Side-chain variants of a minibinder against a haloacid dehalogenase-like hydrolase

The starting design is a 93-residue minibinder that lays its fourth helix across a haloacid dehalogenase-like hydrolase from Sphingobacteriaceae.

Target sequence: MKSYKEYPSDKNVFLFELDDILYPKKDYILQVYYLFSNFIEFTETTPDSKSLLSFMQKQYEEYGEDGMFDKIKEQFGLAEQYREKFGRIHVQAHLPLKLLLFPETTQLLQDLQDAGKNVAILTKGNPLEQLNKLKHIDWQGLDKGMKVYFIDELNFRNIEPISYIADEFRIQPEEIAIIE

Starting binder: SDDLFNAGGEGEDDPFNFTAQDLIEMYRRQGLSEEDIALLRRLILKLARSGKFAFQKIDDPEEQLQSDVRFIAKVLMFLTPEELIAVIKKFLN

Predicted complex (target, then binder):
Amino acid sequence: MKSYKEYPSDKNVFLFELDDILYPKKDYILQVYYLFSNFIEFTETTPDSKSLLSFMQKQYEEYGEDGMFDKIKEQFGLAEQYREKFGRIHVQAHLPLKLLLFPETTQLLQDLQDAGKNVAILTKGNPLEQLNKLKHIDWQGLDKGMKVYFIDELNFRNIEPISYIADEFRIQPEEIAIIE
Amino acid sequence: SDDLFNAGGEGEDDPFNFTAQDLIEMYRRQGLSEEDIALLRRLILKLARSGKFAFQKIDDPEEQLQSDVRFIAKVLMFLTPEELIAVIKKFLN
Repeated sequence: MKSYKEYPSDKNVFLFELDDILYPKKDYILQVYYLFSNFIEFTETTPDSKSLLSFMQKQYEEYGEDGMFDKIKEQFGLAEQYREKFGRIHVQAHLPLKLLLFPETTQLLQDLQDAGKNVAILTKGNPLEQLNKLKHIDWQGLDKGMKVYFIDELNFRNIEPISYIADEFRIQPEEIAIIE
Repeated sequence: SDDLFNAGGEGEDDPFNFTAQDLIEMYRRQGLSEEDIALLRRLILKLARSGKFAFQKIDDPEEQLQSDVRFIAKVLMFLTPEELIAVIKKFLN
């Protein structure tokens, strides 16, 4: 990630991606998996929460989150009825631990605020899940006035994100710095 | 007894200060009956006292129980009222 002084002085709006730019995505995903694994142990005798979590963590680290529920079914025989709950907990989880910003991101956000620059988020993914991540970040007061834009929602509306955002901030697109 | 369900972190508006009483109020607003709320309290206590569902180890047994009650509330909160009732029936019989 560039430091503030490495950006051209004519950048006035700074658009951040969320996952792995502001904070480590794994810190959200593994907490969701931790909650789900405990829920499964509450409702089923097997698998136990530690075995299920260990499996999901190893699969996530090697392959990411794609197809995770199908892998759980194959490995443990978990009933199909849990597929919808697995999806829902990604959106509705109340995390045990705050999500912490990367130290260099914290410094950049502080420098942008001190320089009077505008910061916004432009993030891909399910808007409800991304909102839940944002709610769990320890912003240290650095989120004041921050707007959030969802790439998937804008694409669904046939809106080009950069021109749309430039229009809302009353700037030219060339004044936008994208941090992704 | 009520102290256990109200035990939380600091600050009322802190998103990590979610208590078992907050869970109860959430389900009450969603239409859960007072009879089912009483059963929910019994379920949370049963799970917490089992010692199987701890997020972190704490030396003080009273603080450990308080922490376990909060953790269990976070595990359950994503359920619909109908799903919660099904879980209650499974565990209290």

Binder F71, V75 and F78 cover a largely hydrophobic helical surface that includes target Y34, F39 and F42. Binder loops place F16, F18 and F55 along the target loop from H94 to K98, while helix 5 contributes salt bridges. Below, residues belong to the binder unless marked as the target's. Every structure and outcome here is a computed prediction rather than a laboratory measurement.

1. Carrying F53N and F55N, the binder is predicted to bind more weakly than the starting design. In this loop, F53 lies against target E41 and F42, and F55 against target Y34, P96 and L97. The asparagines keep only target F42 and a graze of target Y34, suggesting that small amides cannot replace the rings' hydrophobic surface.

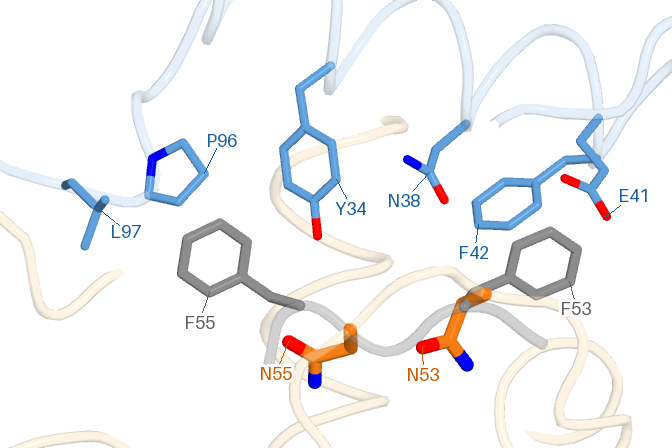
F53N and F55N near target Y34, F42, P96 and L97, with old side chains gray, new ones orange and target residues blue. The close-ups each come from a single predicted structure, whose polar contacts are dashed; the text follows the consensus of the predictions, so the two can differ.

2. The predicted effect of F16Y and K90M is roughly neutral. Loop residue 16 leaves target L95 through K98 but retains target H136. In helix 5, methionine trades a salt bridge to target E44 and a backbone hydrogen bond for packing against target T43. Neither mutation is kept.

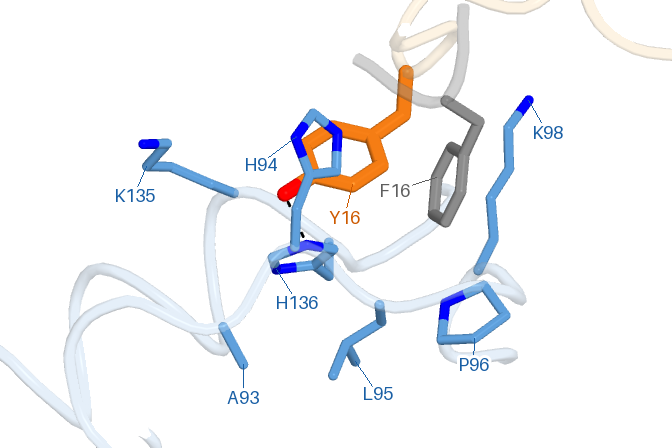
F16Y beside target L95, P96, K98 and H136.

3. F18Q with E83H greatly weakens predicted binding. Previously, F18 touches target H94, and E83 in helix 5 pairs with target K85 and R88. The mutations remove an aromatic contact and a negative charge, but the variant cannot be placed reliably, so the cause is unresolved.

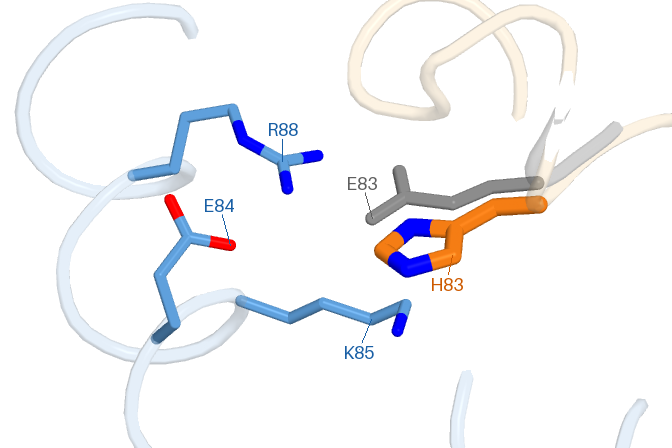
E83H overlaid on the earlier pose, near target E84, K85 and R88.

4. For F18V with L79K, the prediction is much weaker binding. No dependable binding arrangement emerges. Loop residue L79 originally rests against target F39 and K85, so lysine may put charge against a hydrophobic ring and beside another positive group, although F18V could also contribute.

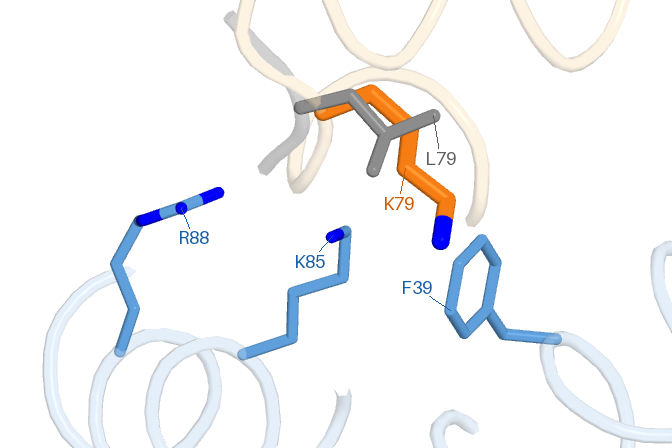
L79K overlaid on the earlier pose, near target F39, K85 and R88.

5. With V75W and M77N in helix 4, the modelled interaction is weaker than that of the current lead, still the starting design. Tryptophan keeps valine's contacts with target N38, F39 and F42 and adds target L35, while N77 still meets target H94. However, F16, F18 and F53 each lose a contact, perhaps because the bulky indole disturbs the surrounding fit.

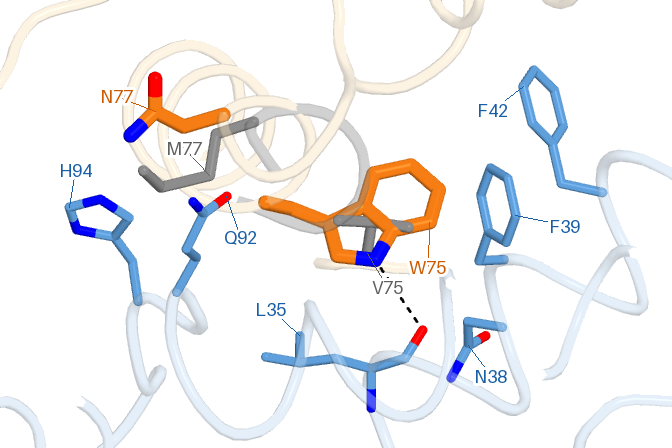
V75W and M77N with target L35, N38, F39, F42 and H94.

6. The computed effect of P15N and V87L is about neutral. Loop residue N15 only brushes target H94, and leucine extends position 87 in helix 5 from target T43 to target F42 as well. The current lead stays.

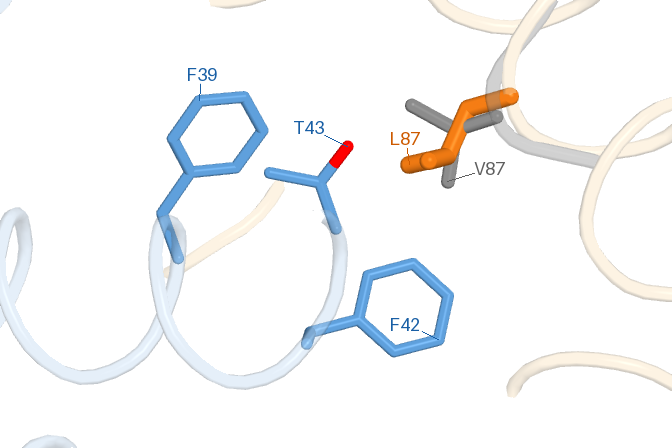
V87L beside target F39, F42 and T43.

7. E83D with F91Y improves predicted binding, and both mutations carry forward. The shorter aspartate gives up the salt bridges but also escapes the like charge of target E84. In helix 5, tyrosine preserves ring packing against target F42 and adds a hydrogen bond to the backbone of target E41. F78 also gains packing against target R88 and Q92. Either mutation could be responsible.

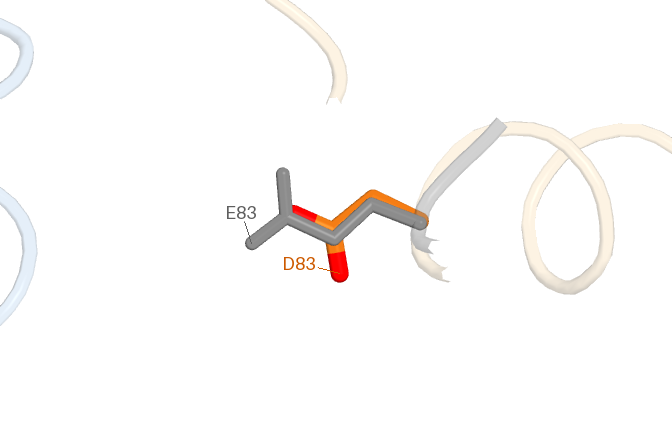
E83D, with the old binder overlaid on the new pose.

8. For P15F with K74I, the model calls binding weaker than in the current lead. F15 repeats the contacts proline now makes with target H94, K135 and H136. In helix 4, isoleucine gains target L35 but cannot make lysine's hydrogen bond to the backbone of target L95. A polar tip may suit this exposed backbone better.

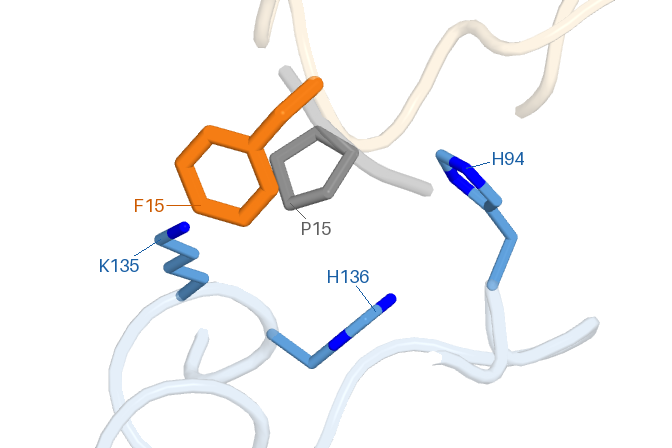
P15F beside target H94, K135 and H136.

9. Carrying F18S and Y91K, the binder is expected to roughly match the current lead, which is retained. Serine lets go of target H94, and the binder shifts. K91 still lies against target F42 and hydrogen-bonds to its backbone instead of that of target E41, so lysine may reproduce both roles of tyrosine.

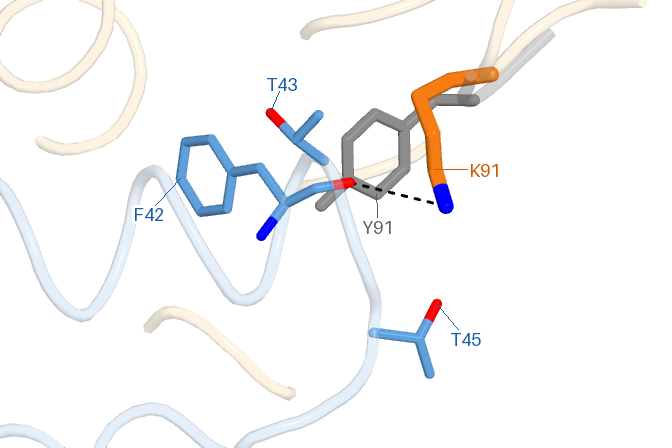
Y91K near target F42, T43 and T45, with the old binder overlaid on the new pose.

10. The predicted effect of L79F and D83E is favorable, and this design becomes the current lead. Where leucine reaches only target F39, phenylalanine spans target F39, F42 and T43. The restored glutamate again pairs with target K85. Broader aromatic packing and a longer acidic side chain plausibly both help.

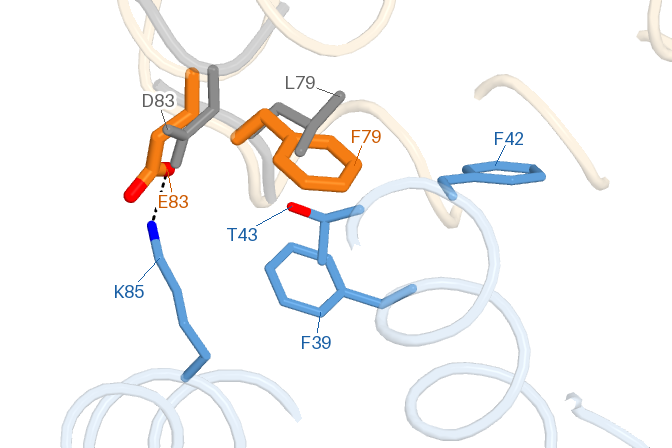
L79F and D83E with target F39, F42, T43 and K85.

11. F18Y with M77P weakens modelled binding. Y18 stays against target H94, whereas P77 loses methionine's contact with that histidine. Proline also lacks the backbone NH used in helical hydrogen bonding, so it may distort helix 4.

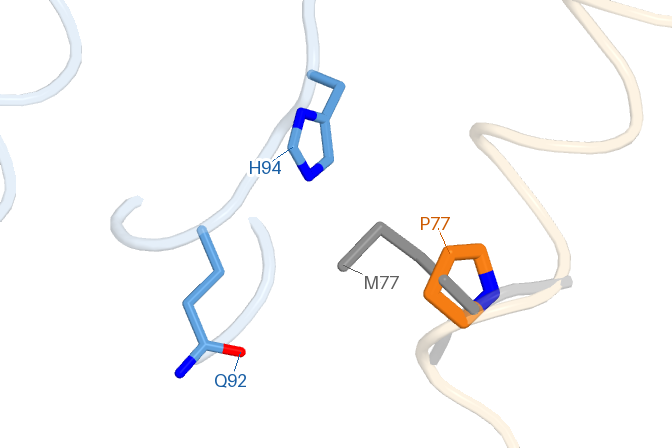
M77P near target Q92 and H94.

12. For V87Y with Y91V, the prediction is weaker binding. Y87 simply keeps the contact with target F42. V91 loses both its own contact with that ring and the hydrogen bond to target E41, and neighboring K90 loses its bonds to the target backbone. Valine is probably too short to anchor this end of helix 5.

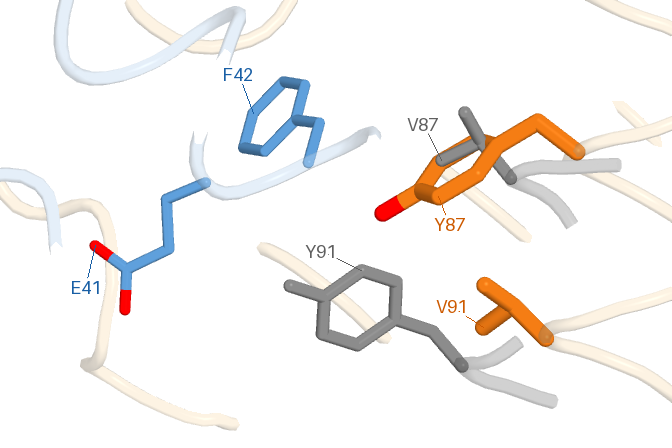
V87Y and Y91V beside target E41 and F42.

13. With K74M and E83D, the computed interaction is weaker than that of the current lead. Methionine lies along target H94, L95 and P96 without lysine's hydrogen bond, and aspartate falls short of target K85. Both nonpolar replacements of K74 thus accompany a decline, though neither is tested alone.

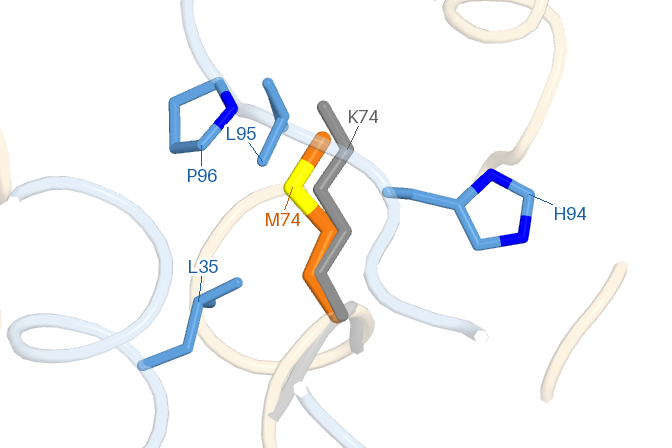
K74M beside target L35, H94, L95 and P96.

14. The expected effect of F16I and A54V is essentially neutral, and neither is kept. Isoleucine holds target L97 and K98 while exchanging target L95 and H136 for P96. Loop residue 54 bonds to target Y34 through its own backbone, which valine preserves.

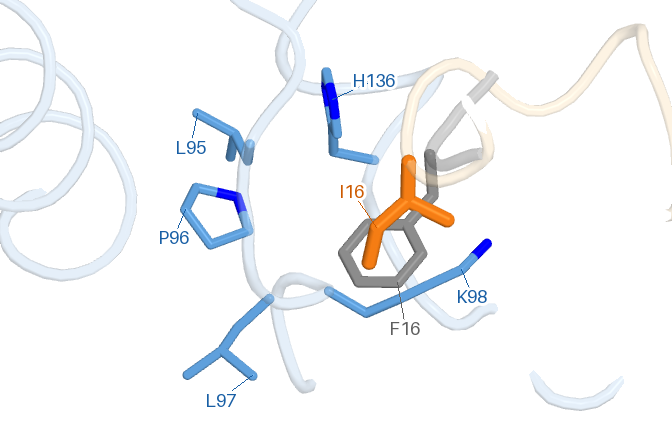
F16I along target L95 through K98 and H136.

15. V75T with K90N sharply weakens predicted binding. Threonine has the same target neighbors as valine, N38, F39 and F42, but probably pays to bury a hydroxyl beside two rings. The short N90 loses lysine's hydrogen bonds to the backbone of target E41, F42 and E44, and Y91 loses its bond too. These costs cannot be separated here.

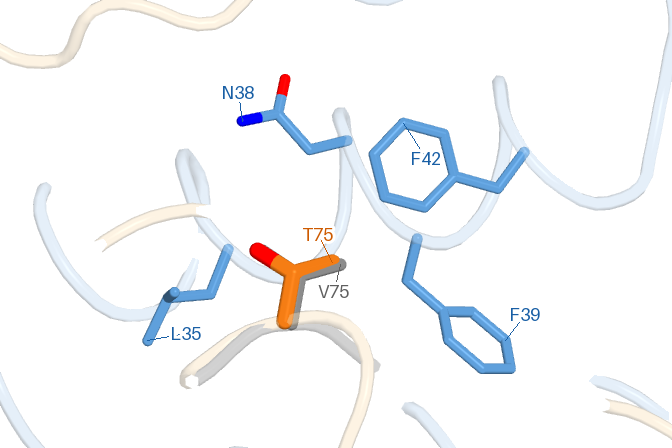
V75T among target L35, N38, F39 and F42.

16. For F16V with F79Y, the model calls binding about unchanged, so the current lead stands. V16 retains only target L97 and K98. Y79 keeps the packing against target F39 and F42 and hydrogen-bonds to target T43, while K90 and Y91 lose their bonds to target E41. Gains and losses may cancel.

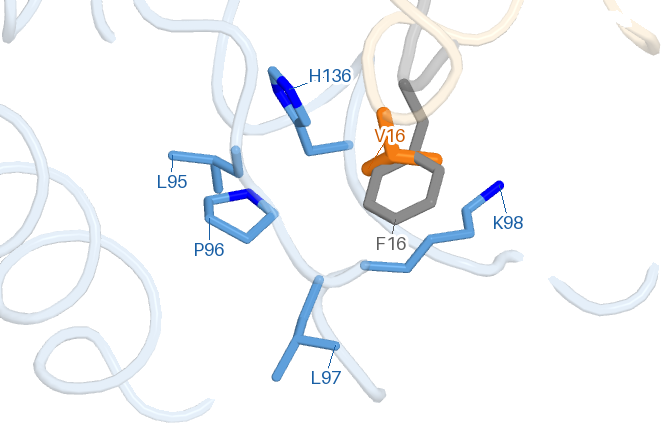
F16V along target L95 through K98 and H136.

17. Carrying F16T and D36N, the binder is predicted to bind more strongly, and both mutations are kept. Threonine contacts target P96, L97 and K98, releasing target L95 and H136. D14 now reaches target K98, F78 reaches target A93, and K74 exchanges its hydrogen bond to target L95 for packing. Position 36 in helix 3 makes no stable target contact before or after, so the contacts do not clearly explain the gain.

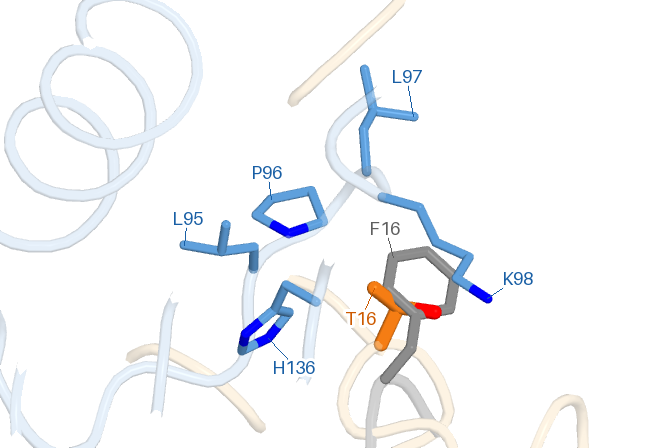
F16T along target L95 through K98 and H136.

18. The modelled effect of E83D and V87E is detrimental. Aspartate forfeits the salt bridge to target K85, and E87 brings a carboxylate to valine's place against target F42, probably a poor match for that ring. F53, I72 and V75 each lose a contact as well.

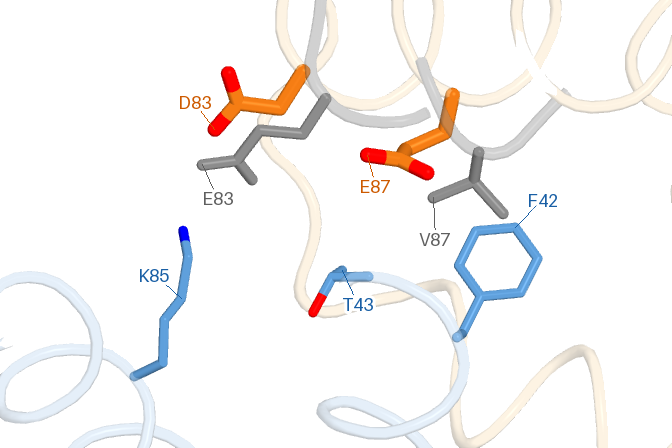
V87E and E83D near target F42, T43 and K85.

The best overall is design 17, which differs from the start by F16T, D36N, L79F and F91Y. Its predicted binding is far better, and its interface is modelled with confidence.

Final binder: SDDLFNAGGEGEDDPTNFTAQDLIEMYRRQGLSEENIALLRRLILKLARSGKFAFQKIDDPEEQLQSDVRFIAKVLMFFTPEELIAVIKKYLN

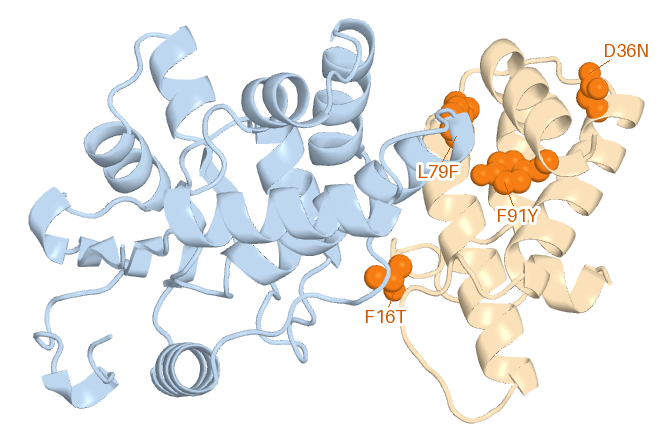
The final complex, with the target pale blue, the binder pale orange and side chains that differ from the start as orange spheres.

The predictions favor a hydrophobic center over target Y34, L35, F39 and F42, built from a compact V75 and aromatic rings at 71, 78 and 79, with F53 and F55 alongside. At the edges they favor lysine at 74, glutamate at 83 to reach target K85, and a long side chain at 91 that can both touch target F42 and hydrogen-bond to nearby backbone. Position 16 accepts varied side chains, with threonine in the best design.

Because the mutations come in pairs, the cautions are inferences. The predictions argue against small polar residues at 53 and 55, bulk or polarity at 75, proline at 77, charge at 79 or 87, a nonpolar residue at 74 and a short one at 91.